Nanobody mutations against a DUF1876 domain-containing protein

The binder, a nanobody, covers a stretch of strand, the loop that follows it and one side of a helix on a DUF1876 domain-containing protein from Actinomycetes. Every structure and outcome here is a computed prediction, and none is a laboratory measurement.

Target, possibly one domain of the full protein: MHTTTWSVEIFIGEHEDHTHAEARLTTAKSGRELSGEGTARRNPSDPDVPEIGDELATARALSDLAHKLLETAADDIGSMTHERVHLYR

Starting binder: QVQLQESGGGLVAAGGSLRLSCAASGNIFNILGNGWYRQAPGKERELVASINFVNITNYADSVKGRFTISRDNAKNTVYLAMASLKPEDTAVYYCAASEYYSIGSPLSKEELYDYWGQGTQVTVSS

Numbering runs sequentially along each chain, with no antibody scheme. The binder's CDR3 lies along target Arg41 to Asp46 and reaches Ile52, Gly53 and Leu56 in the helix, while CDR1 meets target Arg60. Mutations are always in the binder, and each trial is compared with the baseline, the best design so far.

Trial 1. In CDR3, tyrosine 101 goes to isoleucine and serine 105 to threonine. The tyrosine packs on target Ala40 to Arg42, Ile52, Gly53 and Leu56, and the serine hydrogen-bonds to target Ser45 and Asp46. Following these mutations, predicted binding is essentially unaltered, and the baseline stays. Ile101 keeps the backbone hydrogen bonds to target Arg41 and Asn43 and still touches Ile52 and Leu56, while Thr105 adds a bond to target Asn43. Either both changes are tolerated or their effects cancel.

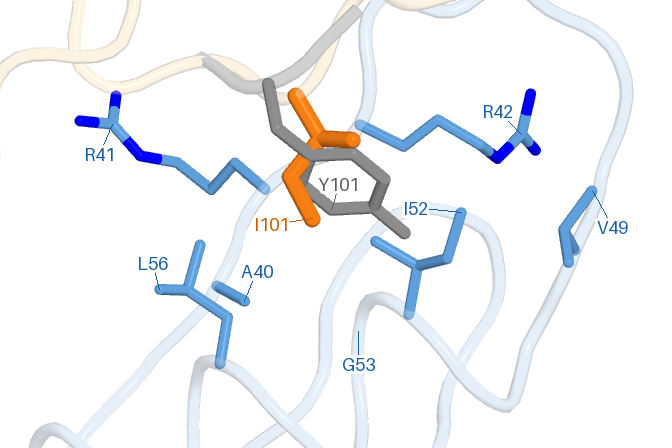
Tyrosine 101 to isoleucine near target Arg41, Ile52 and Leu56, with the old side chain gray, the new one orange and target residues blue. Throughout, dashed lines are the polar contacts of just the one model drawn; some don't hold up in repeat predictions, and the text doesn't count them.

Trial 2. Glycine 104 goes to phenylalanine in CDR3. The glycine offers only a backbone hydrogen bond to target Asp46. Next to the baseline, this variant is predicted to bind better, and it becomes the baseline. Phe104 keeps that bond and lays its ring against target Asp46 and Pro47, probably burying loop surface that glycine leaves open.

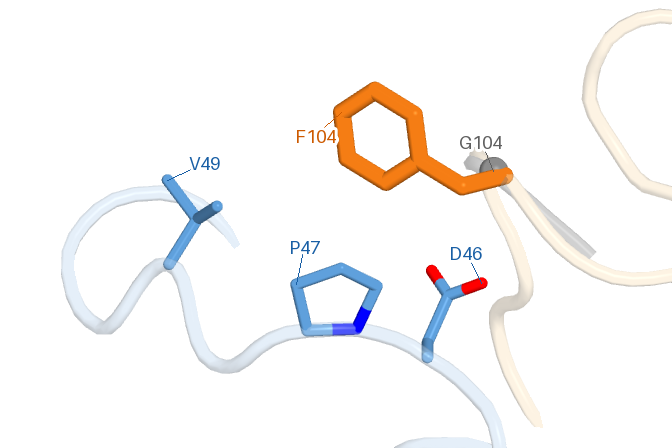
Glycine 104 to phenylalanine, with target Asp46, Pro47 and Val49.

Trial 3. In CDR3, glutamate 99 goes to tyrosine and serine 105 to arginine. The glutamate forms a salt bridge with target Arg41, and the serine bonds to target Ser45 and Asp46. Now, when it comes to this pair, modelled binding gets better, and both mutations are carried forward. Tyr99 hydrogen-bonds to target Thr39 and packs on Arg41 and Arg60, while Arg105 rests against target Ser45 and Pro47. Broader packing may outweigh the lost salt bridge, though neither mutation can be credited alone.

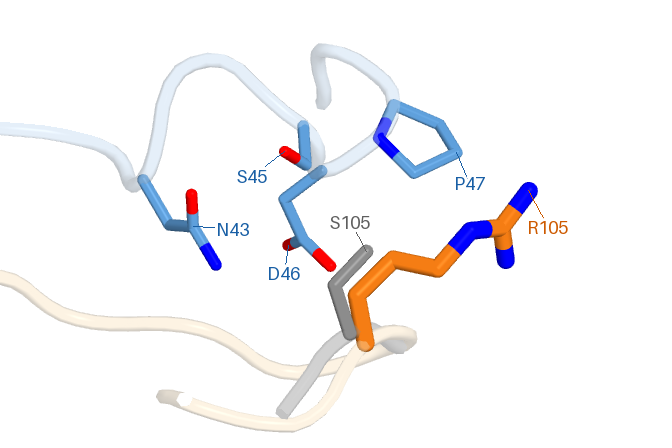
Serine 105 to arginine, with target Ser45, Asp46 and Pro47.

Trial 4. Leucine 32 in CDR1 and tyrosine 99 both go to isoleucine. The leucine touches target Leu56 and Arg60, and the tyrosine spans target Thr39, Arg41 and Arg60. Following these mutations, predicted binding is reduced, so the baseline holds. Ile32 only grazes the helix, and Ile99 packs on target Arg41 but loses Thr39. Thinner contact at either position could be responsible.

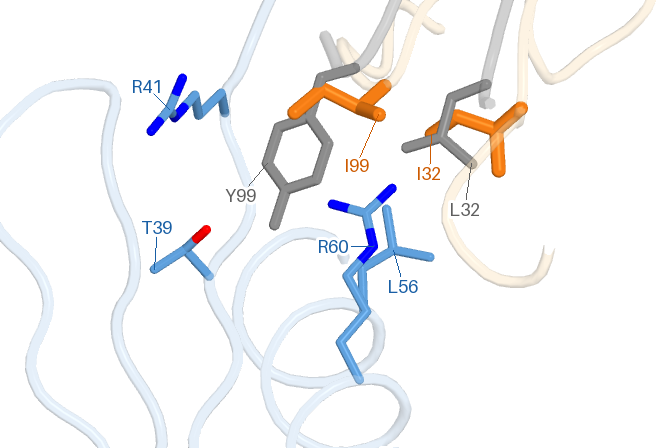
Tyrosine 99 and leucine 32 to isoleucine, with target Thr39, Arg41, Leu56 and Arg60.

Trial 5. Tyrosine 99 goes to aspartate and isoleucine 103, also in CDR3, to valine. The tyrosine lies against target Thr39, Arg41 and Arg60, and the isoleucine's backbone bonds to target Asp46. Next to the baseline, this variant binds better in the model, and both mutations are kept. Asp99 forms salt bridges with target Arg41 and Arg60, and Val103 retains the backbone bond while packing on target Ile52. A carboxylate between two arginines is a plausible source of the gain, but the valine may contribute.

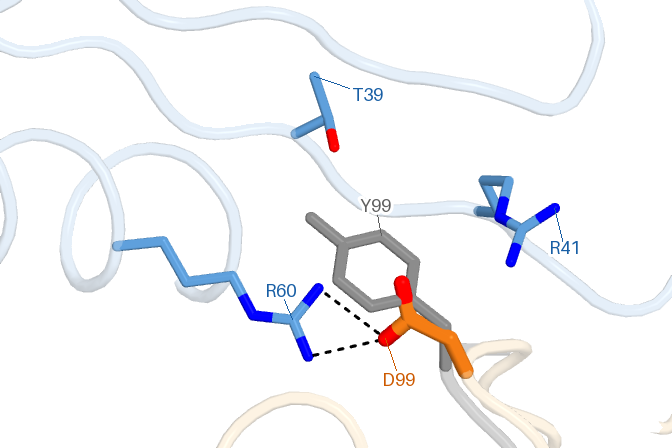
Tyrosine 99 to aspartate, with target Thr39, Arg41 and Arg60.

Trial 6. Leucine 32 goes to serine and aspartate 99 to asparagine. The leucine now only brushes target Leu56 and Arg60, while the aspartate bridges target Arg41 and Arg60. When it comes to this pair, predicted binding gets much worse, and neither is kept. Ser32 hydrogen-bonds to target Arg60, and Asn99 to target Thr39 and Arg41. Asparagine has aspartate's shape without its charge, so the missing salt bridges are a likely cause, although the serine's share is unknown.

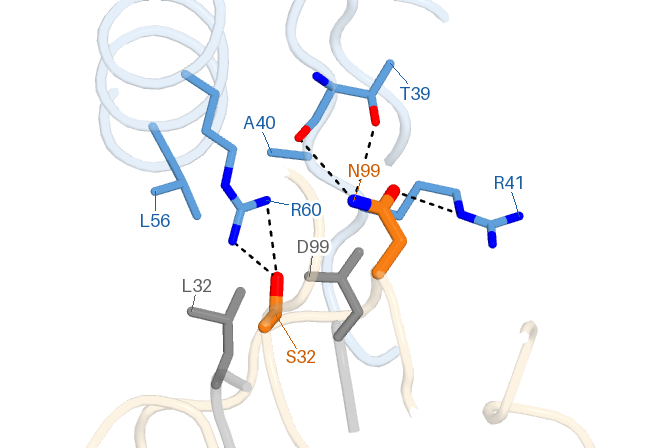
Aspartate 99 to asparagine and leucine 32 to serine, with target Thr39, Arg41, Leu56 and Arg60.

Trial 7. Asparagine 30 in CDR1 and asparagine 55 in CDR2 both go to aspartate. The first hardly reaches target Arg60, and the second has no stable contact. Following these mutations, computed binding is about the same, and the baseline stays. Neither aspartate engages the target any further, so the added charges probably lie too far out to matter.

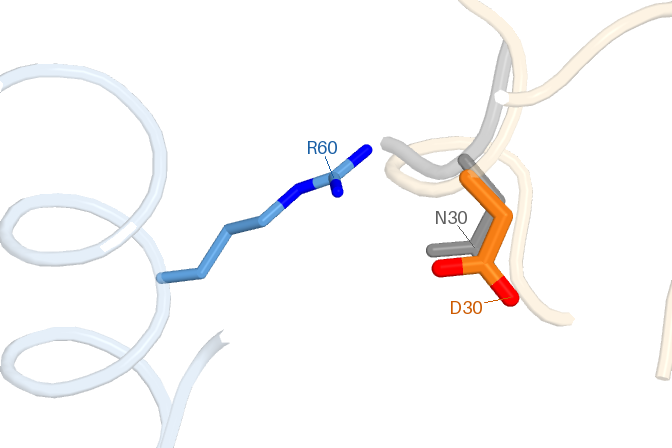
Asparagine 30 to aspartate, with target Arg60.

Trial 8. Lysine 109 goes to arginine in CDR3. The lysine makes only glancing contact with target Ser45. Next to the baseline, this variant is predicted to bind far worse, and it is dropped. Arg109 just skims target Pro44, while elsewhere the binder's Asp99 loses its salt bridge to target Arg60. CDR3 may have shifted, but the local contacts do not explain so large a fall.

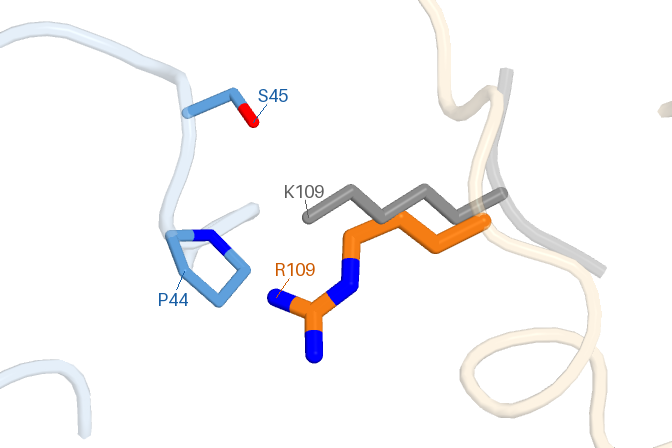
Lysine 109 to arginine, with target Pro44 and Ser45.

Trial 9. Tyrosine 101 goes to arginine. The tyrosine fills the space between the target's strand and helix, hydrogen-bonding to the backbone of target Gly53. Now, with this mutation, modelled binding gets much worse, and the baseline holds. Arg101 keeps the backbone pairing but loses the Gly53 bond and brings a positive charge close to target Arg42. Isoleucine also lacks that bond and is tolerated in trial 1, so charge repulsion in a partly hydrophobic site is the likelier cause.

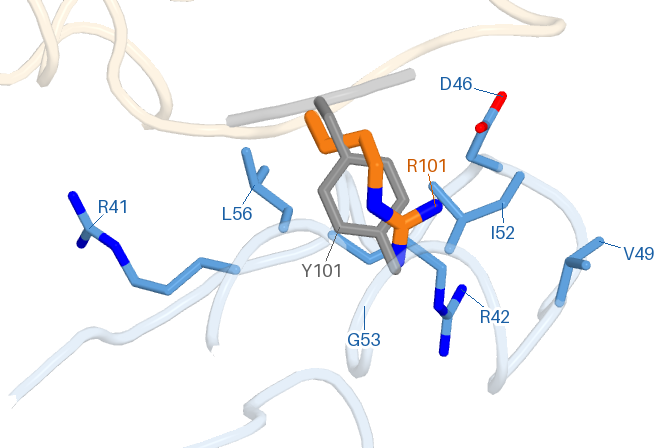
Tyrosine 101 to arginine, with target Arg42, Ile52, Gly53 and Leu56.

Trial 10. In CDR3, serine 102 goes to asparagine and arginine 105 to lysine. The serine hydrogen-bonds to target Asn43 and Asp46, and the arginine packs on Asp46 and bonds to it through the backbone. Following these mutations, predicted binding is greatly reduced, and neither is kept. Asn102 touches both target residues without bonding to them, and Lys105 retains only the backbone bond. The small hydroxyl may fit where an amide cannot, though the two changes are not separated.

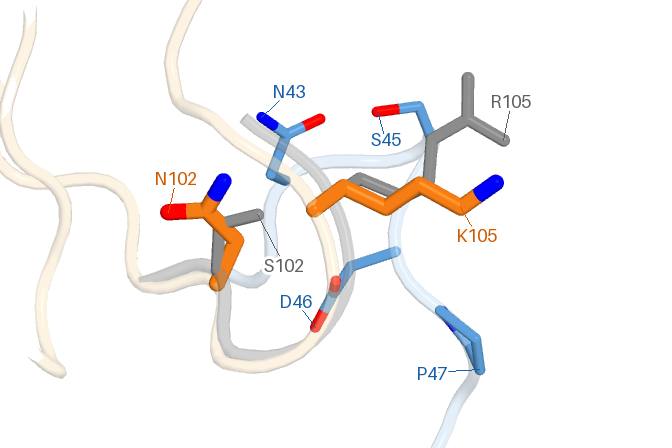
Arginine 105 to lysine and serine 102 to asparagine, with target Asn43 and Asp46.

Trial 11. Aspartate 99 goes to tyrosine and arginine 105 to leucine. The aspartate pairs with target Arg41 and Arg60, and the arginine lies against target Asp46. Next to the baseline, this variant is expected to bind worse, and it is set aside. Tyr99 regains target Thr39 but forms no salt bridges, and the binder's Asp114 loses its own to target Arg41. Leu105 packs on target Ser45. The lost charge pairing is a likely cause, though the leucine could share the blame.

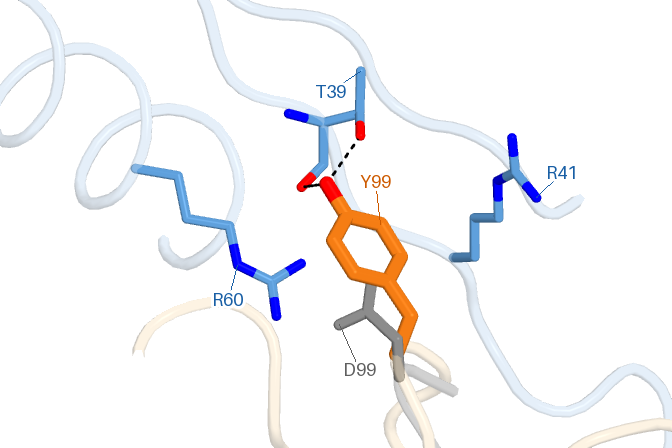
Aspartate 99 to tyrosine, with target Thr39, Arg41 and Arg60.

Trial 12. Aspartate 99, the salt-bridge partner of target Arg41 and Arg60, goes to threonine. When it comes to this single mutation, predicted binding gets worse, and the aspartate stays. Thr99 manages only a hydrogen bond to target Arg41. With nothing else mutated, this suggests that a small neutral polar group cannot replace the carboxylate.

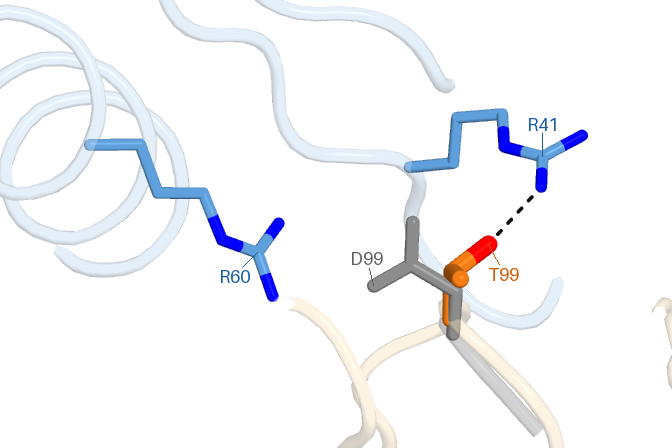
Aspartate 99 to threonine, with target Arg41 and Arg60.

Trial 13. Arginine 105, which packs on target Asp46, goes to leucine. Following this mutation, modelled binding is about the same, and the baseline is unchanged. Leu105 packs on target Ser45 instead and preserves the backbone bond to Asp46. Positive charge seems dispensable here, which points to position 99 for the loss in trial 11.

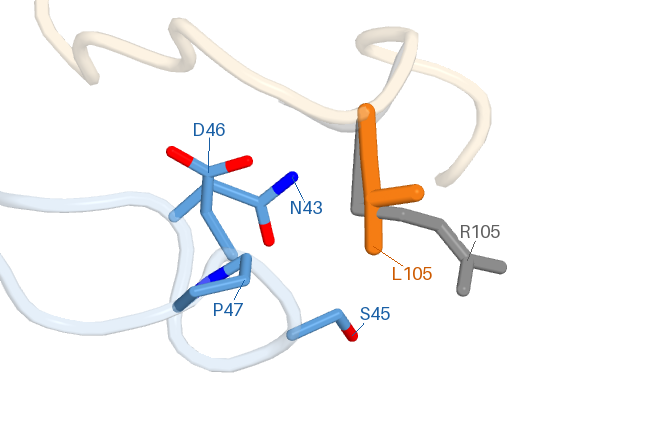
Arginine 105 to leucine, with target Ser45 and Asp46.

Trial 14. Aspartate 99 goes to tyrosine and glutamate 111, late in CDR3, to aspartate. The former bridges target Arg41 and Arg60, and the latter has no lasting contact. Next to the baseline, this variant is predicted to bind worse, and it is dropped. Asp111 stays off the target, while Tyr99 again trades salt bridges for packing and bonds to target Thr39. The echo of trial 11 suggests that the tyrosine is responsible.

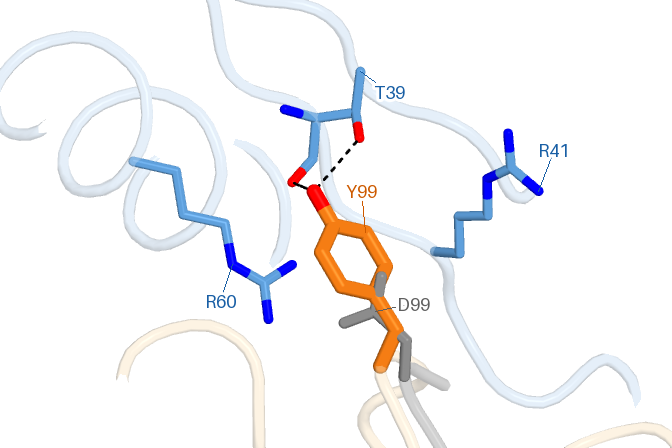
Aspartate 99 to tyrosine, with target Thr39, Arg41 and Arg60.

Trial 15. Phenylalanine 104 goes to threonine. In this baseline the ring covers target Asp46, Pro47 and Val49. Now, with this mutation, computed binding gets much worse, and the phenylalanine stays. Thr104 adds a hydrogen bond to target Asp46 but packs only on Pro47. Taken with trial 2, this suggests that broad nonpolar cover is worth more here than an extra polar bond.

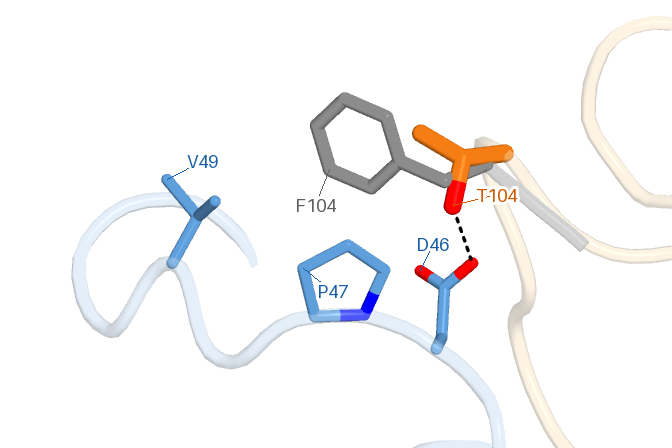
Phenylalanine 104 to threonine, with target Asp46, Pro47 and Val49.

Trial 16. Asparagine 30, at the fringe of target Arg60, goes to aspartate on its own. Following this mutation, predicted binding is essentially unaltered, and the baseline stays. Asp30 remains marginal, as in trial 7, so an acid apparently needs to be close enough to pair with the arginine.

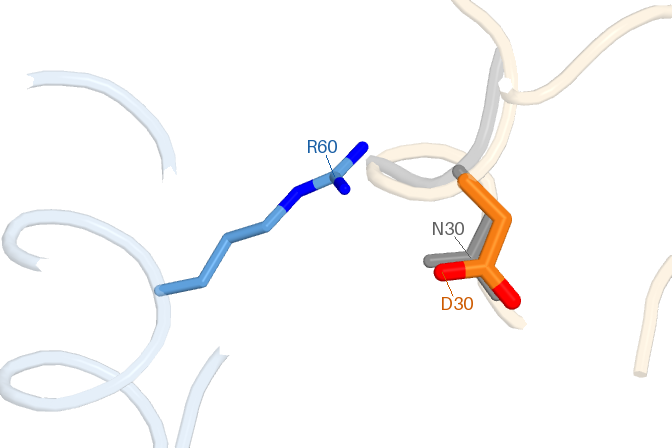
Asparagine 30 to aspartate, with target Arg60.

Trial 17. In CDR3, proline 106 goes to glutamate and leucine 107 to lysine. The proline's backbone bonds to target Asn43, and the leucine packs on the same residue. Next to the baseline, this variant binds far worse in the model, and neither mutation is kept. Glu106 touches target Ser45 instead, and Lys107 loses contact. The binder's Ser102 and Phe104 also lose hydrogen bonds to the target loop, so one or both changes may loosen the shape of CDR3.

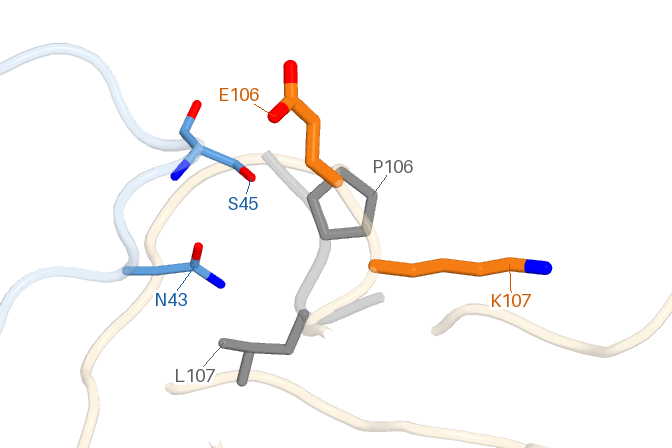
Proline 106 to glutamate and leucine 107 to lysine, with target Asn43 and Ser45.

Trial 18. Aspartate 99 goes to glutamate and leucine 107 to valine. The aspartate bridges target Arg41 and Arg60, and the leucine rests on target Asn43. When it comes to this pair, predicted binding gets much worse, and the baseline holds. Val107 still touches target Asn43, while Glu99 keeps the salt bridge to target Arg41 but meets Arg60 only through a backbone bond. The longer acid may be poorly placed to serve both arginines, though the valine cannot be excluded.

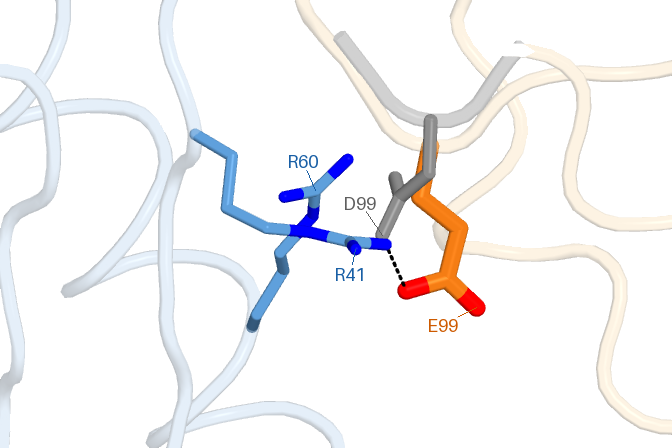
Aspartate 99 to glutamate, with target Arg41 and Arg60.

The best design is the one from trial 5, which differs from the start by glutamate 99 to aspartate, isoleucine 103 to valine, glycine 104 to phenylalanine and serine 105 to arginine. It is predicted to bind far better than the starting binder, with moderate confidence in the modelled interface.

Final binder: QVQLQESGGGLVAAGGSLRLSCAASGNIFNILGNGWYRQAPGKERELVASINFVNITNYADSVKGRFTISRDNAKNTVYLAMASLKPEDTAVYYCAASDYYSVFRPLSKEELYDYWGQGTQVTVSS

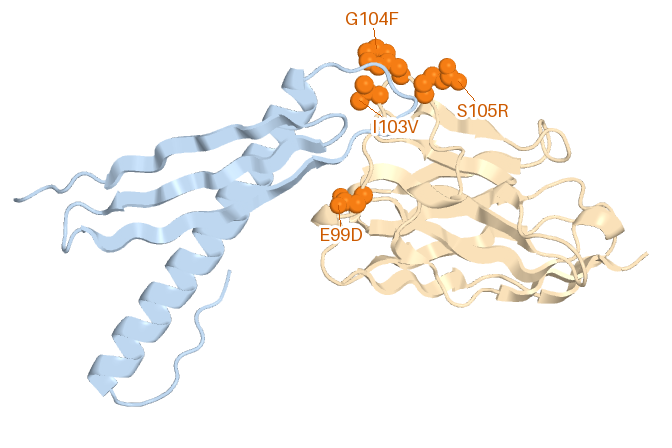
The final complex, with the target pale blue, the binder pale orange and the side chains that differ from the start as orange spheres.

The predictions favor a binder that grips this target mainly through CDR3. They favor a short acid at binder position 99, pairing with target Arg41 and Arg60, and a large hydrophobic ring at 104 over target Pro47 and Val49. Position 101 suits an uncharged, largely nonpolar side chain against target Ile52 and Leu56, with its backbone bonded to Arg41 and Asn43. Serine at 102, proline at 106 and leucine at 107 appear worth keeping around target Asn43 and Asp46, although they are tested only in paired mutations. Position 105 accepts arginine or leucine, and added acids at 30 and 55 bring no predicted gain. The changes to avoid are a neutral or longer replacement for Asp99, a positive charge at 101, a small side chain at 104 and, for unclear reasons, arginine at 109.